User: What surface does this minibinder cover on its target, the head-to-tail stopper of Pulverervirus PFR1?

Target: MIGPRHLNQPIEIQRATTTRNSLNNQVKAWTKLADVLGFIEQKSTTEQVDDRDVVVTTMQAMLPPGVDVKAHDRIKSGGQLWEVDGDPVRFWNPRVAAFSHQTVKLIGTTAGG

Starting binder: SSEELREFENEFMSLYYEFKKYVKENGLEFDEETLREFLKGRDKAKIRFLLNFMKRNSPEVFKEALKIAEDELSLFTYLFFRAVKNQ

Here is the predicted structure of the unmutated complex.
């Protein structure tokens, strides 16, 4: 019953390296690490602010568990770009002795167009 | 416990990424034969920790793997690739 039924979206993983330009200033260079199949979704949670419930919407990506993704990486999908917020969370399924997937929180949206 | 699971995940993924690096740096195949060679020179304590966790946490899969494996290293390489099959 349970499987990777949602991992069907093309996702590009990017990582920054720091280099120096001709003026000896540090600049970031983004490099593609991988193209993978994953799933980006909106998640809504209720938080309390000043004794009121506020719905907070965040973005999350589900990725294959072996993808080398880290905090501050960027992911690109469907013309949109996000930054990975925090460390990935991986999920172990003891019934089959395998990792099922990992998730990362996403912040910052840059419209690709 | 949740602490044991987190330790397992960290140790397993550390080994996984070290092996991927080894494969990439040496132009090798990402397969069981290559993993077996990679592990021959390494500390067996980590391997036994990972095996013991899987034995306790996934006993039915572990028992099936024992029917196939000829030795401890073959047991681990089988379970390693099973653990990452959802790549």
């Amino acid at each position: 019953m349970i499987g990777p039924r949602h991992l069907n979206q093309p996702i590009e993983i990017q990582r920054a390296t720091t280099t120096r330009n001709s003026l000896n200033n540090q600049v970031k260079a983004w490099t593609k690490l991988a193209d993978v199949l994953g799933f980006i979704e909106q998640k809504s949670t209720t938080e309390q602010v000043d004794d009121r419930d506020v719905v907070v919407t965040t973005m999350q990506a589900m990725l294959p568990p072996g993808v080398d993704v880290k905090a501050h990486d960027r992911i690109k999908s469907g013309g949109q770009l996000w930054e990975v917020d925090g460390d990935p969370v991986r999920f172990w399924n003891p019934r089959v002795a395998a990792f099922s997937h990992q998730t990362v929180k996403l912040i910052g949206t840059t419209a690709g167009g | 416990s949740s602490e044991e699971l987190r330790e397992f995940e960290n140790e397993f993924m550390s080994l996984y990424y070290e092996f991927k690096k080894y494969v990439k740096e040496n132009g090798l195949e990402f397969d069981e034969e290559t993993l077996r060679e990679f592990l021959k020179g390494r500390d067996k304590a980590k391997i036994r920790f990972l095996l013991n966790f899987m034995k306790r946490n996934s006993p039915e899969v572990f028992k099936e793997a024992l029917k196939i494996a000829e030795d401890e290293l073959s047991l681990f390489t089988y379970l390693f690739f099973r653990a990452v099959k959802n790549q």

Reply: It covers strands bearing the target's R90, W92 and F99, the loop from P94 to V96, and another loop from P65 to D68. All structures and outcomes here come from computation, not experiment.

User: Binder M13, in helix 1, rests against target R90 and F99. Does M13→E sacrifice binding strength?

Reply: Yes, predicted strength falls sharply. The variant has no reliable bound arrangement, so its contacts are unknown. A charged carboxylate is probably a poor substitute for methionine against the target's F99 ring. The starting design remains the reference for comparison.

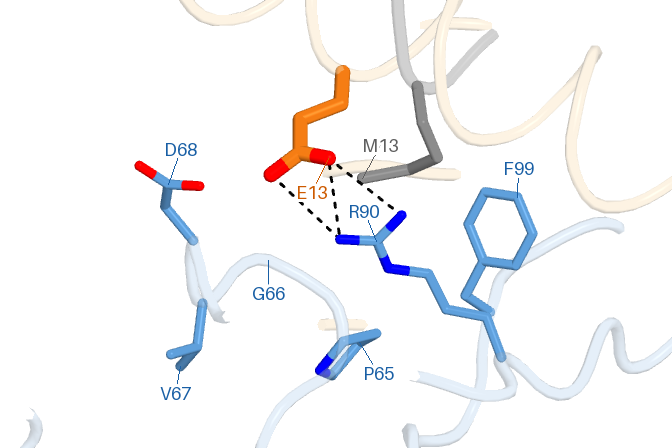
M13→E near target R90 and F99, with the old side chain gray, the new one orange and target residues blue. In every panel, a dashed line is a polar contact in that particular model; only those that persist from model to model count as bonds in the text.

User: Binder Y17, in helix 1, touches target D68 and hydrogen-bonds to R90 and the V67 backbone. What's the binding outcome of Y17→F?

Reply: A predicted improvement, making this the reference. Phenylalanine lies against target G66, V67, D68 and R90, while binder K85 loses contact with target A98. Without a hydroxyl that needs polar partners, the ring may settle more comfortably along the loop.

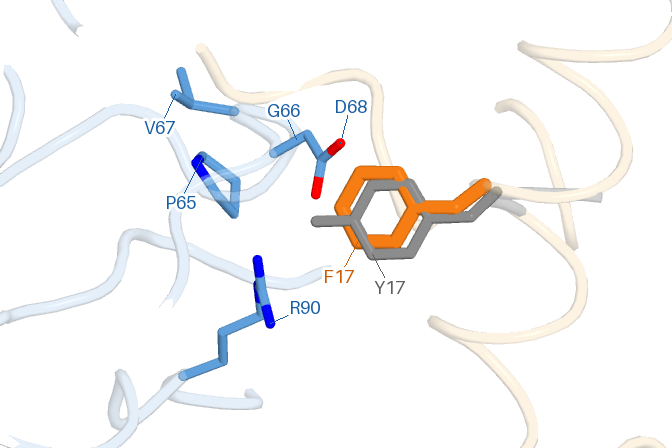
Y17→F beside target G66, V67, D68 and R90.

User: Binder E9, in helix 1, contacts target F99. True or false: compared with the reference, E9→S alters binding very little.

Reply: False; modelled binding improves, and the reference now carries both S9 and F17. Serine still meets target F99. Target W92 gains a hydrogen bond from binder S58, losing one from N57 and its contact with L5, and binder F17 leaves target R90. Removing bulk or charge beside the aromatic patch may allow a better fit.

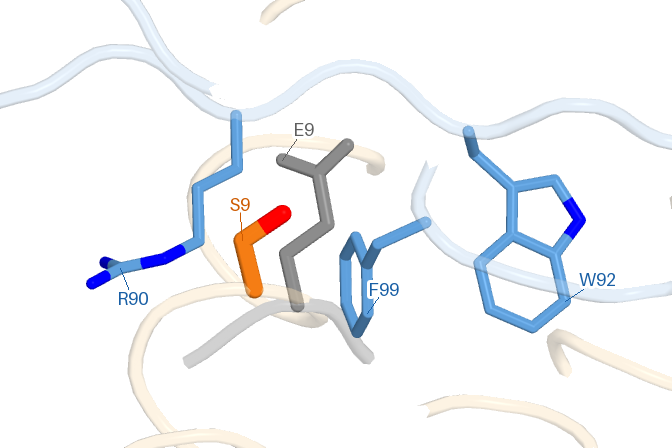
E9→S with target R90, W92 and F99.

User: Binder F53, in helix 3, leans on target W92. What's your best estimate of whether F53→Y strengthens, weakens or preserves binding?

Reply: It preserves it, by this prediction. Tyrosine keeps the same contact, suggesting that the ring does the work and the hydroxyl adds little. The reference keeps F53.

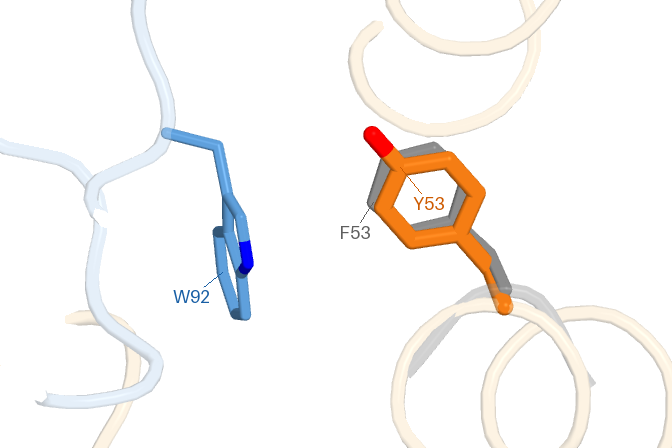
F53→Y next to target W92.

User: Binder F81, in helix 5, has no stable target contact. If the binder carried F81→W, would binding get stronger?

Reply: No, it is expected to stay about the same, so F81 remains. Tryptophan doesn't engage the target either. Binder A83 trades its contact with target W92 and its backbone bond to F99 for contact with A98, and binder Q87 meets target P65. These shifts may offset each other.

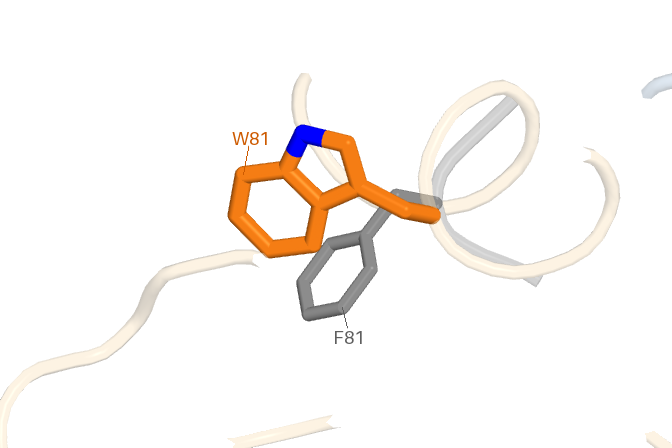
F81→W, with no target residue near enough to draw.

User: The binder's terminal Q87 only grazes target P65, G66 and V67. Does Q87→N sacrifice binding strength?

Reply: No, computed strength is preserved. Asparagine settles against target P65 and G66, and binder A83 gains a backbone hydrogen bond with target A97. A chain end may be too mobile for closer contact to pay off. The change is not kept.

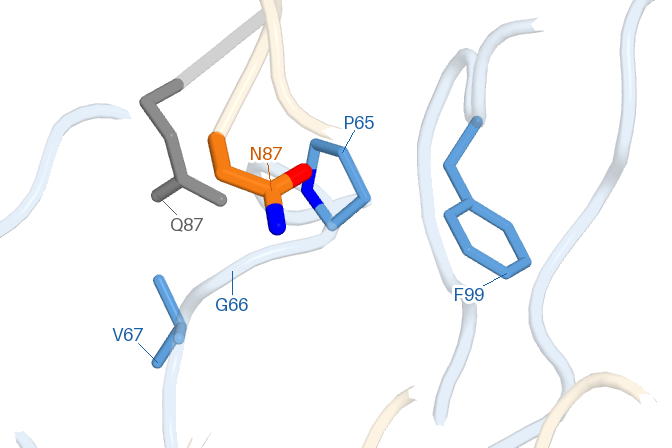
Q87→N near target P65, G66 and V67.

User: Binder F17 lies along target G66, V67 and D68. What's the outcome of F17→K?

Reply: A large reduction in predicted binding, so F17 stays. Lysine forms a salt bridge with target D68 but also approaches the positively charged target K70, while binder S9 picks up target R90. Losing the ring and adding repulsion probably outweigh the salt bridge.

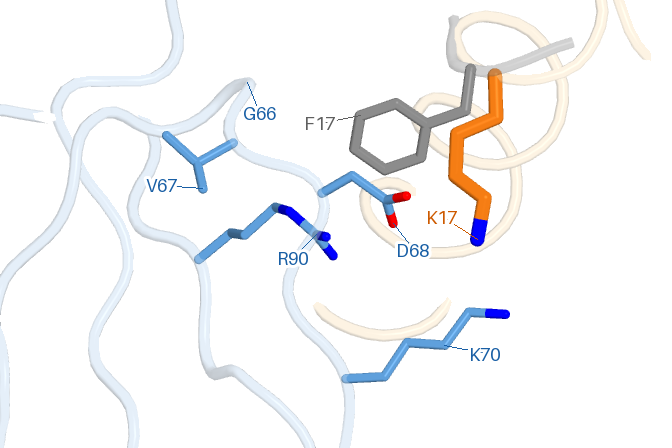
F17→K among target G66, V67, D68 and K70.

User: K85, in the binder's tail, touches target V96 and A98. True or false: K85→I makes little difference to binding.

Reply: False; binding deteriorates in the model, and K85 is retained. Isoleucine finds no lasting contact. Binder L73 reaches target P65 and F99, but binder Y16, R82 and A83 lose their respective contacts with target G66, V96 and W92. A branched, hydrophobic residue may reposition the tail and unsettle the wider interface.

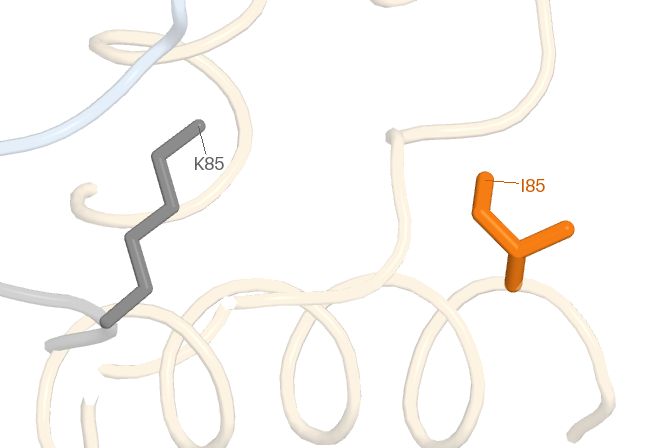
K85→I, with the old binder overlaid on the new pose and no target residue within drawing range.

User: Binder L35, in helix 2, makes no consistent target contact. Would you estimate that L35→A strengthens, weakens or preserves binding?

Reply: Preserves it, as computed. Alanine also stays off the target. Binder A83 and Q87 shift contacts as they do with F81→W, and binder V61 leaves target V96. The interface seems to absorb these indirect adjustments, and the reference is unchanged.

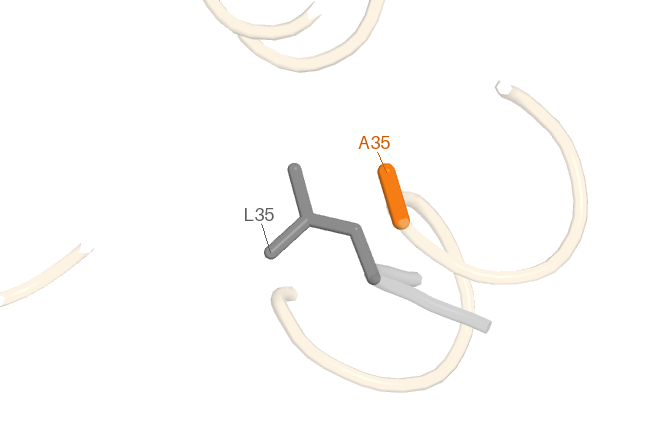
L35→A, with no target residue close enough to show.

User: Binder F8, in helix 1, sits against target W92 and F99. With F8→W, would binding get stronger?

Reply: No, it is predicted to weaken instead, so F8 stays. Tryptophan touches the same target residues, so the contacts don't explain the loss. Its larger ring may fit less well.

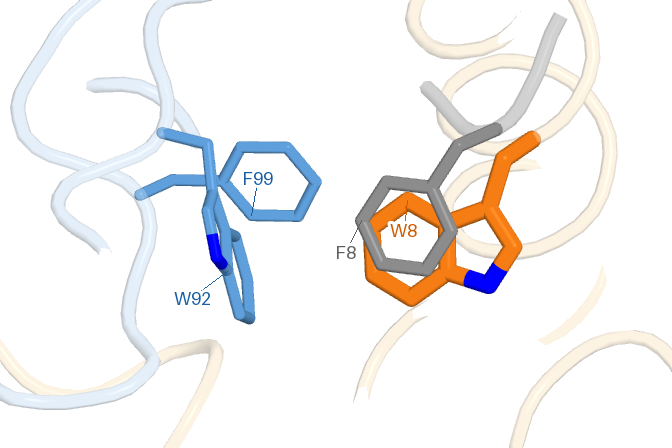
F8→W against target W92 and F99.

User: Binder S9 touches target F99. Does S9→A sacrifice strength?

Reply: No, modelled strength holds. Alanine keeps that contact, which suggests that serine's advantage over glutamate comes from being small or uncharged, with little owed to its hydroxyl. The reference keeps S9.

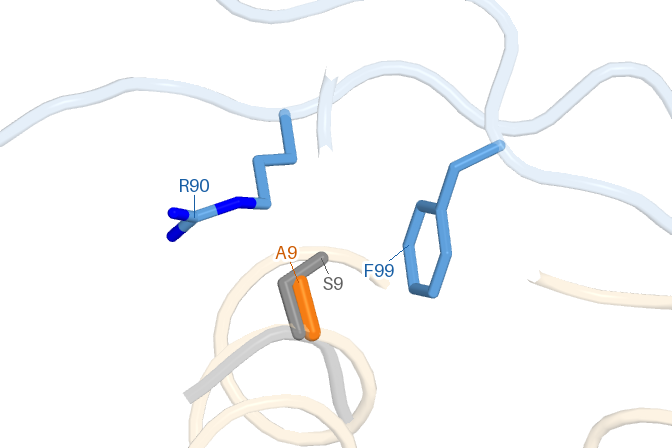
S9→A beside target R90 and F99.

User: Binder R6, in helix 1, has no regular partner on the target. What does R6→K do to binding?

Reply: No meaningful shift is predicted. Lysine finds no partner either and keeps the positive charge, so the target probably encounters much the same surface. R6 stays.

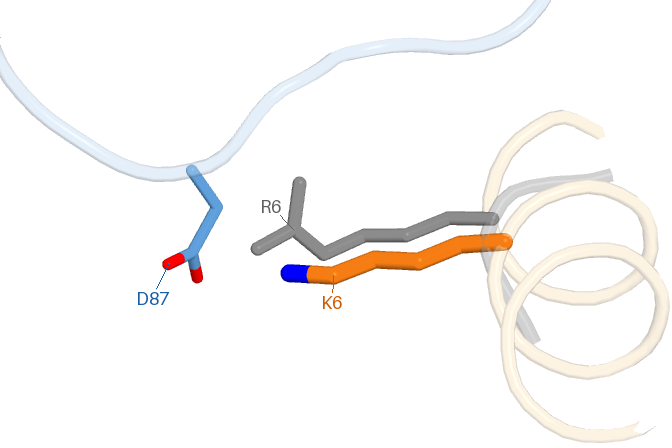
R6→K with target D87.

User: Back to binder K85, which rests on target V96 and A98. True or false: K85→N affects binding very little.

Reply: True, in the prediction, and the reference stands. Asparagine gives up those contacts just as isoleucine does. They therefore look dispensable, and the isoleucine penalty more likely reflects the disturbance elsewhere in the interface.

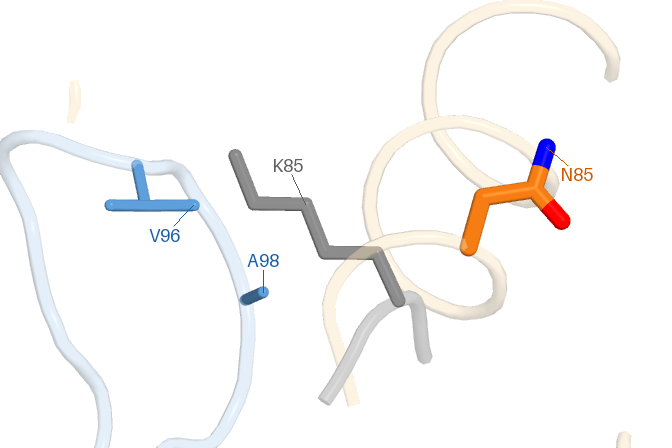
K85→N near target V96 and A98.

User: Binder A83, in helix 5, nestles against target W92 and hydrogen-bonds with target F99, backbone to backbone. Do you expect A83→K to strengthen, weaken or preserve binding?

Reply: To weaken it greatly, by this prediction, so A83 stays. Lysine holds no target contact and the binder shifts. Its F53 and M54 leave target W92, its Y16 leaves target G66, and its L73 meets target P65 and G66. Since F81→W and L35→A lose alanine's original contacts harmlessly, the likelier problem is accommodating a long, charged side chain.

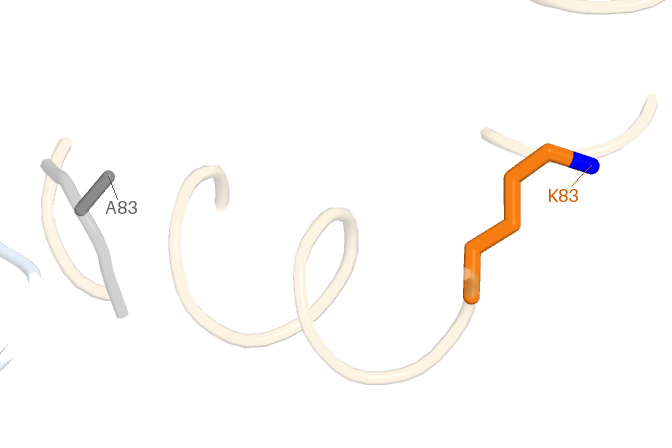
A83→K, with the old binder superimposed on the new pose and no target residue near enough to draw.

User: Binder R82, in helix 5, hydrogen-bonds to the backbone of target V96. Would R82→L make binding stronger?

Reply: No, computed binding stays about the same. Leucine merely brushes target V96, A97 and A98. The lost hydrogen bond may be worth little because water competes for it. R82 is retained.

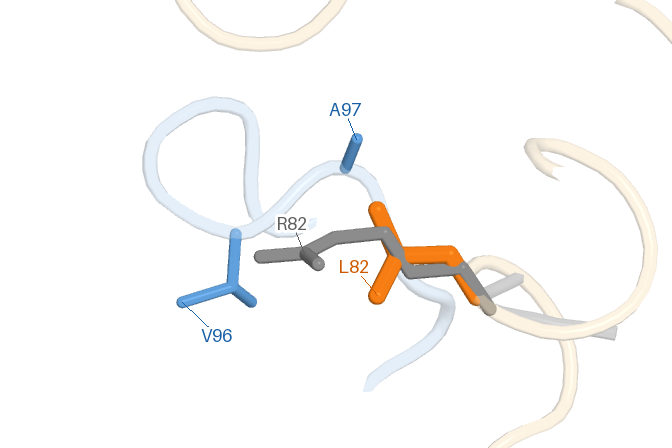
R82→L alongside target V96 and A97.

User: Binder K20, in helix 1, only just reaches target G66. Does K20→Y cost any strength?

Reply: No, predicted strength is preserved. Tyrosine makes no persistent contact, so this position probably lies too far toward the rim for a ring to help. The reference keeps K20.

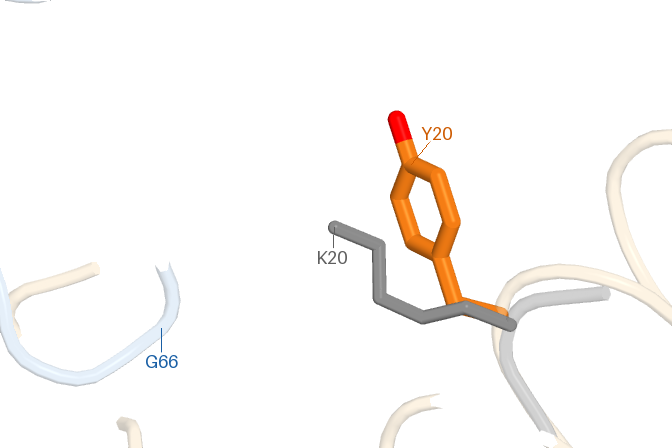
K20→Y near target G66.

User: S58, in a binder loop, touches target P94 and A97 and hydrogen-bonds to target W92 and the P94 backbone. What's the binding outcome of S58→M?

Reply: A large predicted reduction, so S58 stays. Methionine touches target W92, P94 and A97 without the hydrogen bonds. Binder F53 and M54 come off target W92, and binder V61 off target V96. New contacts from binder L5, F17 and Q87 to target W92, R90 and G66, respectively, don't compensate. The longer side chain probably wedges apart a snug polar site.

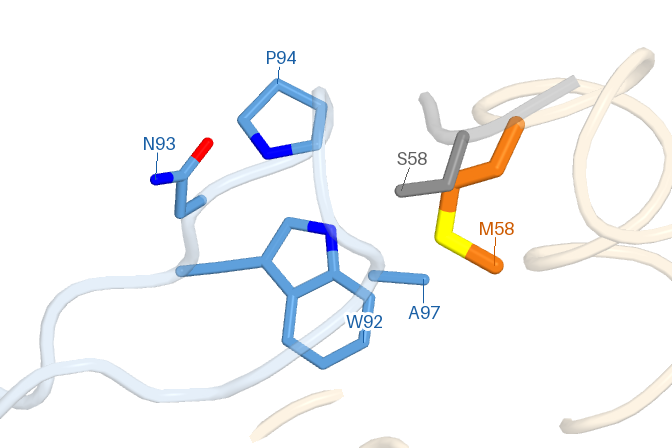
S58→M among target W92, N93, P94 and A97.

User: Consider binder F8 again, against target W92 and F99. True or false: F8→H leaves binding nearly unchanged.

Reply: False; modelled binding deteriorates, and F8 remains. Histidine has no stable hold on either ring, although binder Q87 gains contact with target P65 and a hydrogen bond to the G66 backbone. Histidine is probably too small and polar for this spot.

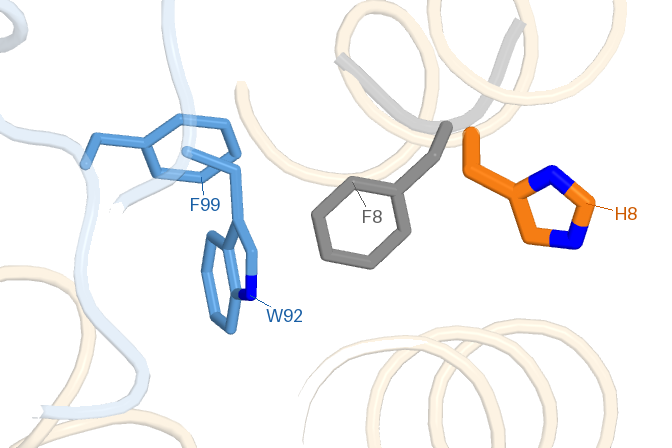
F8→H beside target W92 and F99.

User: N86, in the binder's tail, hydrogen-bonds to the backbone of target F99. What's your estimate for N86→D: stronger, weaker or preserved binding?

Reply: Preserved, according to the model, and the change is not kept. Aspartate loses the bond and forms no steady replacement, suggesting that this tail contact contributes little.

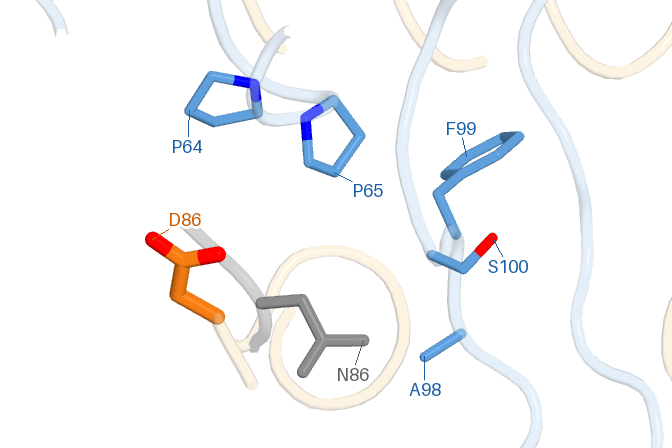
N86→D near target P65, A98, F99 and S100.

User: Which design comes out best overall?

Reply: The one carrying Y17→F and E9→S. Its predicted binding is far better than the starting design's, and its interface is modelled with confidence.

Final binder: SSEELREFSNEFMSLYFEFKKYVKENGLEFDEETLREFLKGRDKAKIRFLLNFMKRNSPEVFKEALKIAEDELSLFTYLFFRAVKNQ

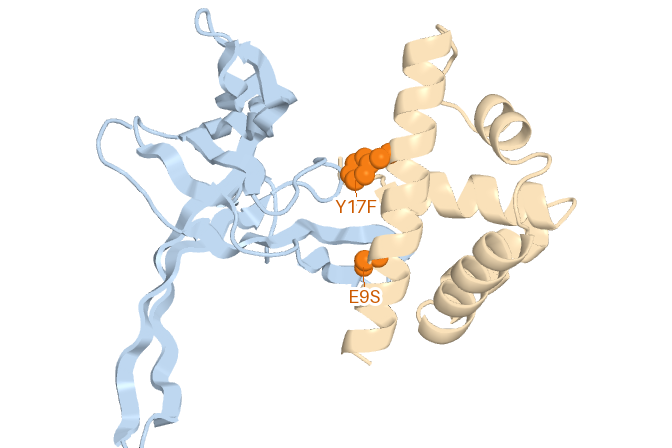
The whole final complex, with the target pale blue, the binder pale orange and the changed side chains, S9 and F17, as orange spheres.

User: What does this target want from a binder?

Reply: The predictions favor close, largely nonpolar cover over target W92 and F99. Binder F8 spans both and fares better than tryptophan or histidine. Methionine beats glutamate at binder position 13, serine or alanine suits 9, and phenylalanine or tyrosine serves at 53. Against the target loop around V67, binder position 17 favors phenylalanine over tyrosine and especially lysine. Binder F12, Y16, M54 and V61 also line the interface, but their alternatives are untested.

Near target W92, the predictions favor small binder residues: a hydrogen-bonding serine at 58 and alanine at 83. They tolerate the changes tried at binder positions 6, 20, 35, 81, 82, 86 and 87, as well as asparagine at 85, without rewarding them. They argue against negative charge at 9 or 13, positive charge at 17, long side chains at 58 or 83, and isoleucine at 85.